# Reading a minibinder's interface, swap by swap

The starting design is a helical minibinder of 87 residues, and the model cannot place it on its target with any confidence. That target is a barstar (barnase inhibitor) domain-containing protein, possibly just one domain of it.

Target sequence: MDMREMFTIDGRRFSNMAGFYDEVEQVFICGLDWKIGRNLNAFNDILRGGFGRHEYGQPIHIQWLAYEKSVRNLGKETMDTIVEIILDTDHSGHDCTLERL

Starting binder: SSEEERRERAREVARRFMNLFGIKPEDINEELLEFVRELVRRLGERKGVEAMQKLLGIPESYSEEEALKAIEEQAEEVVEQLRKAAQ

Structure prediction before any mutation:
């Protein structure tokens, strides 16, 4: 029974995709001084682990604070795509759970 | 095979470096490859040997000395996969 490391994406800190990628860098890459590519493929690869704060293949739990604000700010279609990436619906090999708050 | 699995992992890591930094095949040259070597070294310094073994597909059964050598060898394989992507 493994405990998942928790990462918090705080929707109060951004209102557009550029801000979302800034938040991803802060949450997942902090301490390594890397600039990520500003696209969802980069986000997907970050979730697999190994380049940031969690290890390759490490199961994690993501809390998304102010989720409904992010839906309004980013749009439902974009937000659904991000959620599909987090939940690995295309079987990219990462193991994330998502809590929408 | 073990060698094939290591090569496949290096190809995956190379692709992820390209995605992570927005690198296109036409951007790849010897200067960039040297930058990637440095990034792998810095990752190892920040994350440690065990985490690098997981990332690069190096067995946990290796001693630390064996793992460090394998990390260096696997890093060169990642560089080679990037070089191939440029062709």
């Amino acid at each position: 029974m493994d405990m998942r490391e928790m990462f918090t994406i705080d929707g109060r800190r951004f209102s557009n995709m550029a801000g979302f990628y800034d938040e991803v860098e802060q949450v997942f890459i902090c301490g390594l001084d890397w600039k990520i590519g500003r696209n969802l493929n980069a986000f997907n690869d970050i979730l697999r682990g190994g380049f940031g704060r969690h290890e390759y293949g490490q199961p994690i739990h993501i809390q998304w604070l102010a989720y409904e604000k992010s839906v309004r700010n980013l749009g439902k279609e974009t937000m659904d795509t991000i959620v599909e990436i987090i939940l690995d619906t295309d079987h990219s090999g990462h193991d994330c759970t998502l809590e929408r708050l | 095979s073990s060698e094939e699995e290591r090569r496949e992992r290096a190809r995956e890591v190379a692709r992820r470096f390209m995605n992570l930094f927005g690198i296109k095949p036409e951007d790849i040259n010897e200067e960039l490859l040297e930058f990637v070597r440095e990034l792998v070294r810095r990752l190892g310094e920040r994350k440690g040997v065990e985490a690098m073994q997981k990332l690069l597909g190096i067995p946990e059964s290796y001693s630390e000395e064996e793992a460090l050598k394998a990390i260096e060898e696997q890093a060169e394989e990642v560089v080679e996969q990037l070089r191939k992507a440029a062709q």

Every structure here is predicted, and every effect rests on a computed assessment of the interface, not on an experiment. Each step makes one swap in the incumbent, the best design so far, and only swaps that improve on it carry forward.

## Step 1: E12Q

Q: Binder Glu12 lies in helix 1, with no reliable contacts to read. What happens when it becomes a neutral glutamine?

A: The modelled interface deteriorates. The binder's placement remains uncertain, so contacts cannot explain why.

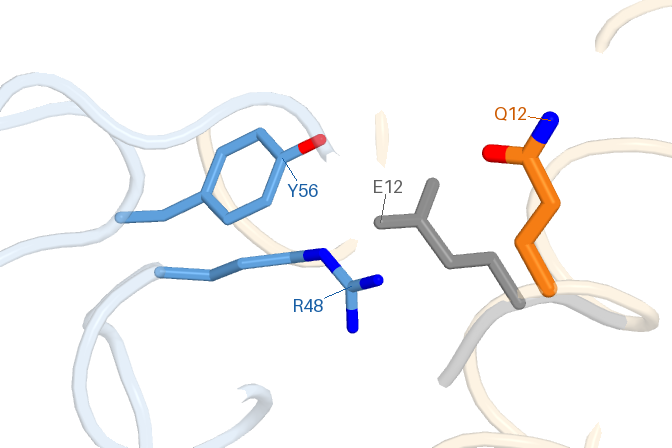
E12Q with target Arg48 and Tyr56, showing the old side chain in gray, the new one in orange and target residues in blue. In every panel, a dashed line is a polar contact in that particular model; the description keeps to bonds found in a majority of the models.

## Step 2: K54T

Q: Binder Lys54, in helix 3, likewise has no assignable partner. How does a short, uncharged threonine fare?

A: The modelled interface deteriorates, and the starting design stays the incumbent. There is still no trustworthy pose to interpret.

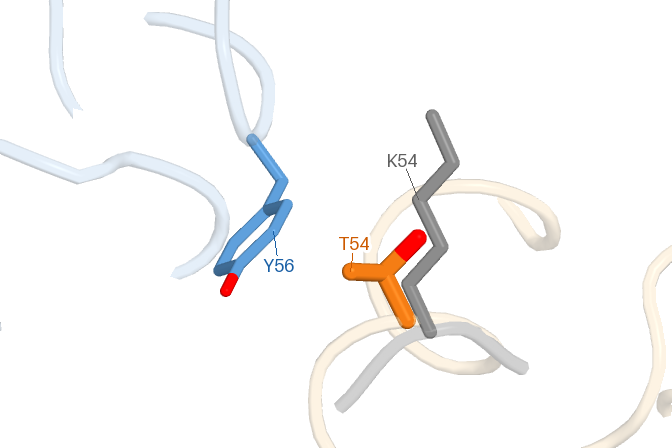
K54T with target Tyr56, the old binder overlaid on the new pose.

## Step 3: L20I

Q: The contacts of binder Leu20, in helix 1, are also unresolved. What does its isomer, isoleucine, do?

A: The modelled interface improves greatly, and L20I is kept. The binder now has a defined position, with Ile20 resting against target Asp45, Ile46 and Phe51 and forming a backbone-to-backbone hydrogen bond with target Gly37. Isoleucine branches closer to the backbone than leucine does, so shape probably makes the difference.

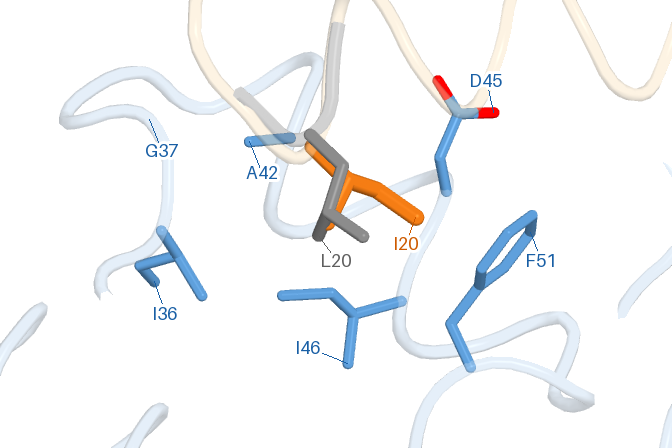
L20I with target residues including Gly37, Asp45, Ile46 and Phe51.

## Step 4: F35R

Q: Binder Phe35, in helix 2, has no consistent contact with the target. What comes of replacing it with arginine?

A: This swap improves the modelled interface and joins the incumbent. Arg35 lies against target Trp34, as binder Phe17 and Leu32 now do, and binder Phe21 meets target Phe51. Binder Leu43 leaves target Trp34, and binder Lys47 leaves target Gly50. Arginine's long chain and flat, charged tip suit a tryptophan ring, which may encourage this rearrangement.

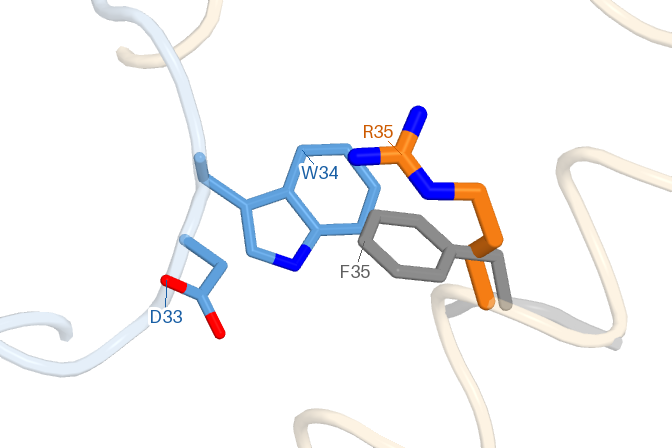
F35R with target Asp33 and Trp34, the old binder overlaid on the new pose.

## Step 5: R9A

Q: Binder Arg9, in helix 1, leans on target Tyr56. What if it is trimmed to alanine?

A: The modelled interface is essentially unchanged, so Arg9 stays. Alanine makes no lasting contact, and binder Val13 loses touch with target Phe51. Neither lost contact seems to matter much.

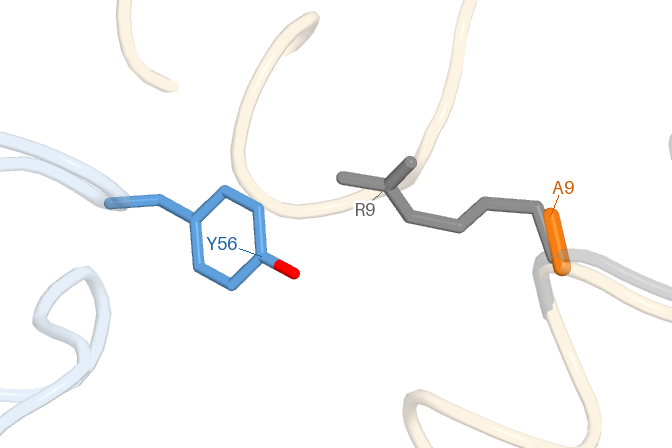
R9A with target Tyr56.

## Step 6: L43A

Q: Binder Leu43, in helix 2, sits against target Leu32 and Phe51. What does alanine do here?

A: The modelled interface deteriorates. Ala43 no longer holds either partner. Binder Leu55 replaces Arg9 against target Tyr56, and binder Arg42 loses a hydrogen bond to the backbone of target Gly31. A methyl group is probably too small to cover the hydrophobic patch beneath it.

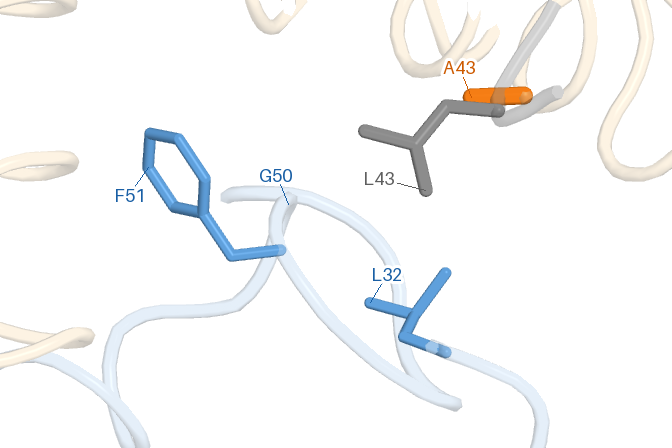
L43A with target Leu32, Gly50 and Phe51.

## Step 7: A51T

Q: Binder Ala51, in helix 3, touches target Glu55. How does threonine, with its hydroxyl, compare?

A: With threonine, the modelled interface deteriorates. Thr51 keeps the contact and adds a hydrogen bond to Glu55, so the contacts do not explain the result. Threonine's lower preference for helices is one possible cost.

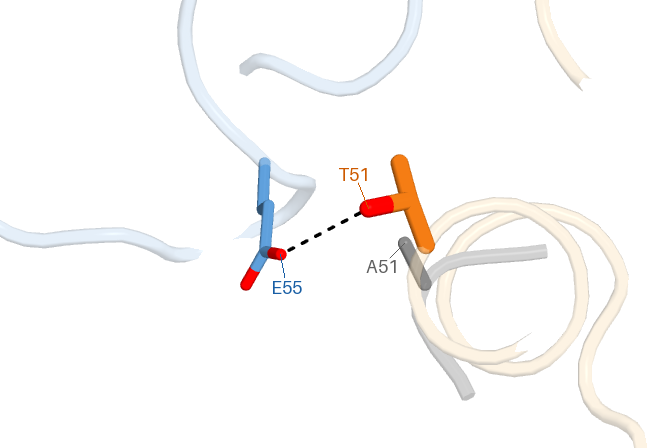
A51T with target Glu55.

## Step 8: R16K

Q: Binder Arg16, in helix 1, hydrogen-bonds to the backbones of target Asp45 and Gly49 and forms a salt bridge with Asp45. It also lies against target Phe51, Tyr56 and the like-charged Arg48. What happens with lysine?

A: The modelled interface deteriorates sharply. Lys16 retains only the Phe51 contact. Binder Glu12 loses its salt bridge to target Arg48 and binder Phe17 leaves target Trp34, although binder Arg46 gains a hydrogen bond to the backbone of target Cys30. Positive charge alone appears insufficient: arginine's broad guanidinium group can bridge partners that lysine's compact tip probably cannot.

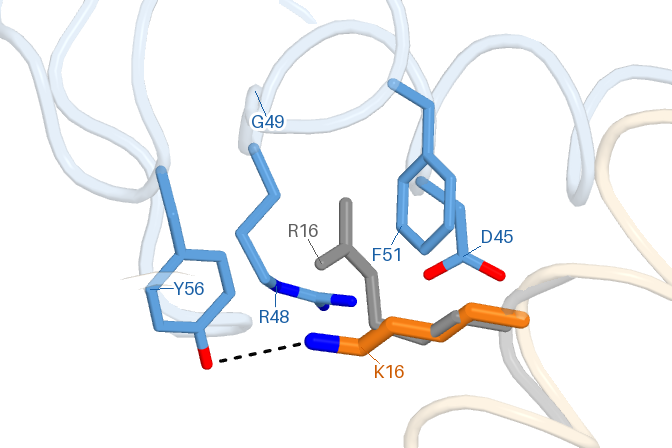
R16K with target Asp45, Arg48, Gly49, Phe51 and Tyr56.

## Step 9: F17L

Q: Binder Phe17, in helix 1, contacts target Trp34 and Phe51. What follows when leucine replaces the ring?

A: The modelled interface improves, and F17L carries forward. Leu17 touches only Phe51, so added contact is not the explanation. A smaller side chain may fit more easily beside the target's rings.

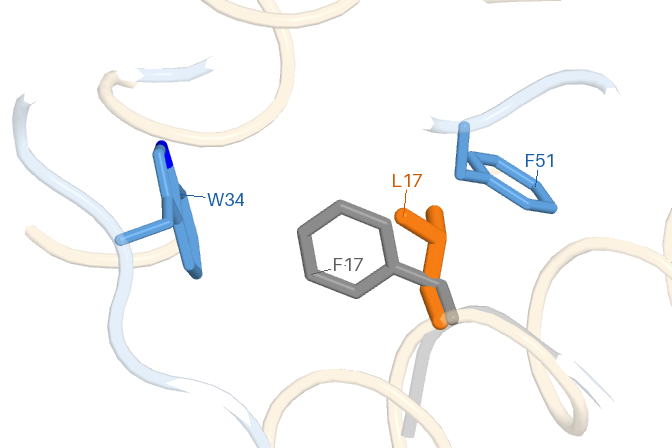
F17L with target Trp34 and Phe51.

## Step 10: L32I

Q: Binder Leu32, in helix 2, rests on target Trp34. What difference does isoleucine make?

A: The modelled interface holds about level, and leucine stays. Ile32 only grazes Trp34, and binder Phe21 parts from target Phe51, suggesting some tolerance for looser packing here.

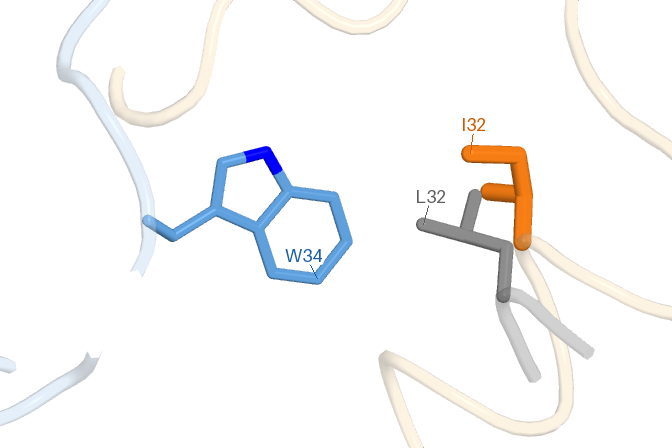
L32I with target Trp34.

## Step 11: I20Q

Q: Binder Ile20 nestles against target Asp45, Ile46 and Phe51, with its backbone hydrogen-bonded to Gly37. How does glutamine do at this helix 1 site?

A: The modelled interface deteriorates. Gln20 keeps all those contacts except Asp45. Binder Phe21 gains target Ile29, but binder Arg16 loses its Asp45 salt bridge, binder Arg9 leaves target Tyr56, and binder Asn19 loses its hydrogen bond to the backbone of target Asn41. Since leucine also trails isoleucine, the site seems to prefer a side chain that is both nonpolar and branched near the backbone.

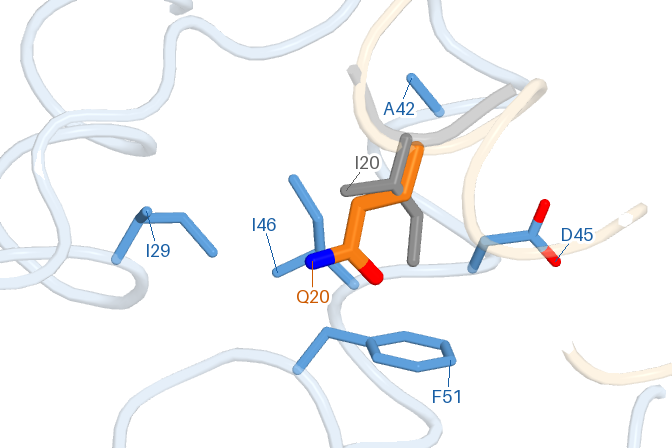
I20Q with target residues including Asp45, Ile46 and Phe51.

## Step 12: R35Y

Q: Binder Arg35, in helix 2, lies along target Trp34. What if tyrosine takes its place?

A: The modelled interface deteriorates, so arginine remains. Tyr35 still meets Trp34, but binder Phe21 shifts from target Phe51 to target Leu32, and binder Asn19 loses its hold on target Asn41. Both aromatics tried here rank below arginine, which suggests that flexibility or positive charge matters.

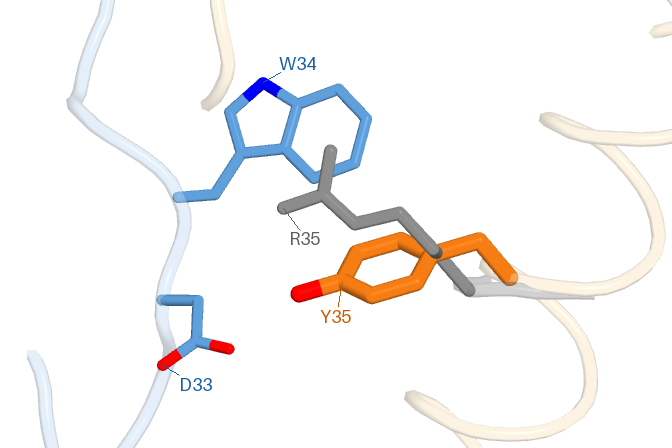
R35Y with target Asp33 and Trp34.

## Step 13: V40F

Q: Binder Val40, in helix 2, has no regular partner on the target. What does a bulkier phenylalanine do?

A: It improves the modelled interface, and V40F enters the incumbent. Phe40 meets target Phe51, probably spanning a gap that valine is too short to cross.

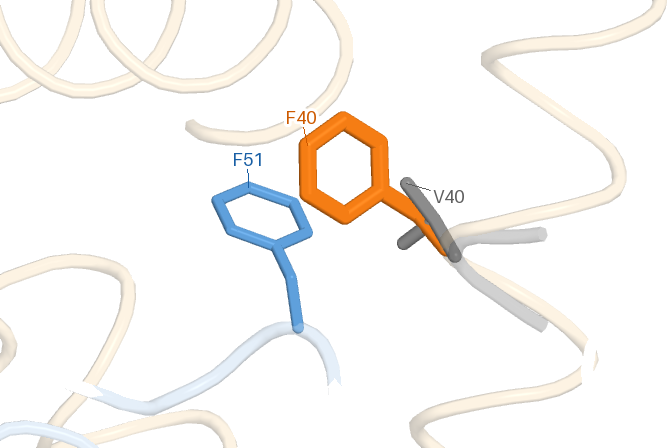
V40F with target Phe51.

## Step 14: L17Q

Q: Binder Leu17, in helix 1, touches target Phe51. How does polar glutamine compare?

A: Little changes in the modelled interface, and Leu17 is retained. Gln17 still touches Phe51, while binder Arg35 and Lys47 gain hydrogen bonds to the backbones of target Asp33 and Arg53, respectively. Avoiding a bulky ring may count for more here than being hydrophobic.

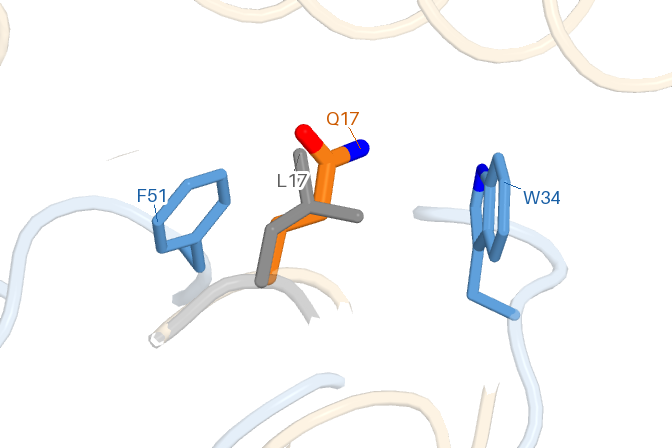
L17Q with target Trp34 and Phe51.

## Step 15: R9K

Q: Binder Arg9, in helix 1, still rests against target Tyr56. What is the effect of lysine?

A: The modelled interface stays much the same, and the incumbent stands. Lys9 merely brushes Tyr56. As with alanine, the result implies that this contact contributes little.

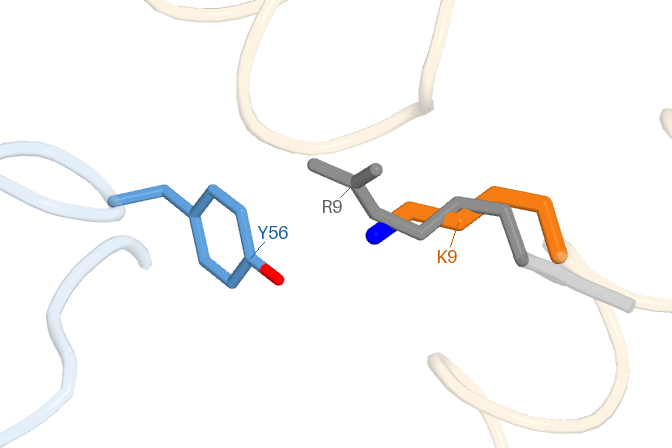
R9K with target Tyr56.

## Step 16: V36L

Q: Binder Val36, in helix 2, contacts target Trp34. What does the longer leucine bring?

A: The modelled interface neither clearly improves nor deteriorates, so valine stays. Leu36 keeps the contact, but binder Ile23 leaves Trp34 and binder Phe40 leaves target Phe51. The extra bulk seems tolerated, without benefit.

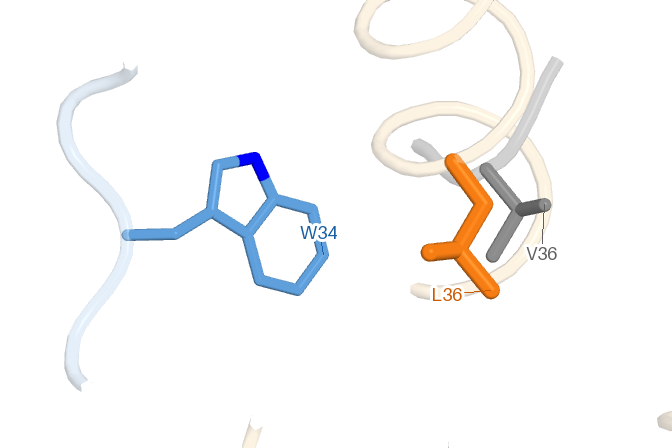
V36L with target Trp34.

## Step 17: F21Y

Q: Binder Phe21, in helix 1, touches both target Trp34 and Phe51. What happens when tyrosine adds a hydroxyl to the ring?

A: The modelled interface deteriorates. Tyr21 keeps only Trp34, and binder Phe40 also loses Phe51. The polar hydroxyl may be hard to accommodate in this cluster of rings.

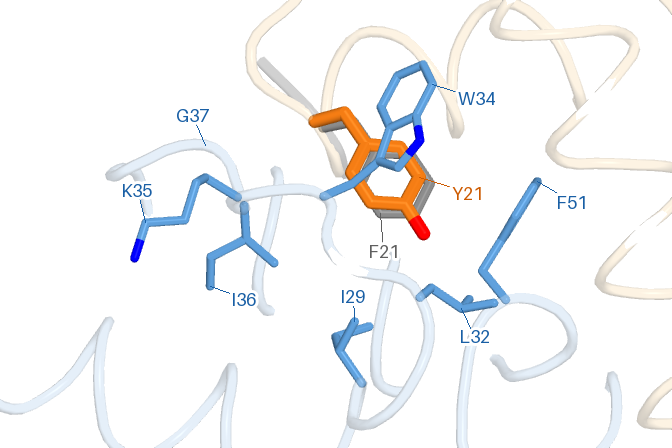
F21Y with target residues including Leu32, Trp34 and Phe51.

## The resulting design: F17L/L20I/F35R/V40F

The best design overall is the incumbent from step 13. Its modelled interface improves greatly on that of the start, and its pose is predicted with confidence.

Final binder: SSEEERRERAREVARRLMNIFGIKPEDINEELLERVRELFRRLGERKGVEAMQKLLGIPESYSEEEALKAIEEQAEEVVEQLRKAAQ

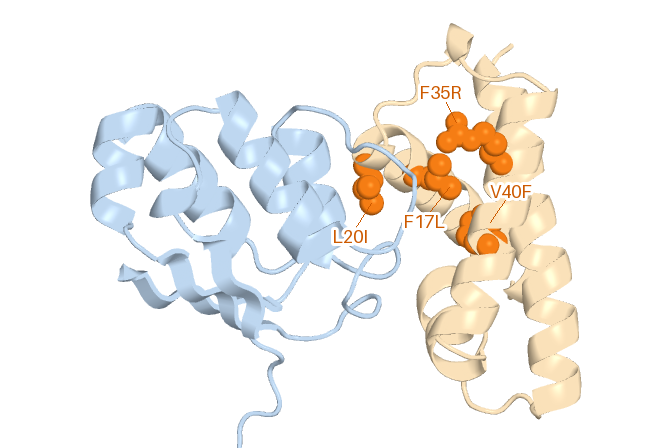
The whole final complex, with the target in pale blue, the binder in pale orange and the side chains of F17L/L20I/F35R/V40F as orange spheres.

## What this target wants from a binder

The predictions favor two specific side chains on binder helix 1. Arginine at position 16 hydrogen-bonds to the backbones of target Asp45 and Gly49, and isoleucine at position 20 fits against target Asp45, Ile46 and Phe51. Even their close relatives, lysine and leucine, rank far lower.

They also favor covering target Trp34 and Phe51. On the binder, that means phenylalanine at 21 touching both rings, arginine at 35 against Trp34, and substantial nonpolar side chains, Phe40 and Leu43, against Phe51. Position 17 suits a medium-sized leucine or glutamine, while positions 9, 32 and 36 tolerate the swaps tried.

Salt bridges accompany this packing, including binder Glu12 to target Arg48 and binder Lys54 to target Glu55. Their value is less certain, because those positions are varied only while the pose is unresolved.

The changes to avoid in the binder are lysine at 16, a return to phenylalanine at 17, leucine or glutamine at 20, a ring hydroxyl at 21, phenylalanine or tyrosine at 35, alanine at 43 and threonine at 51. In these predictions, neither a similar side chain nor an extra hydrogen bond guarantees a good fit.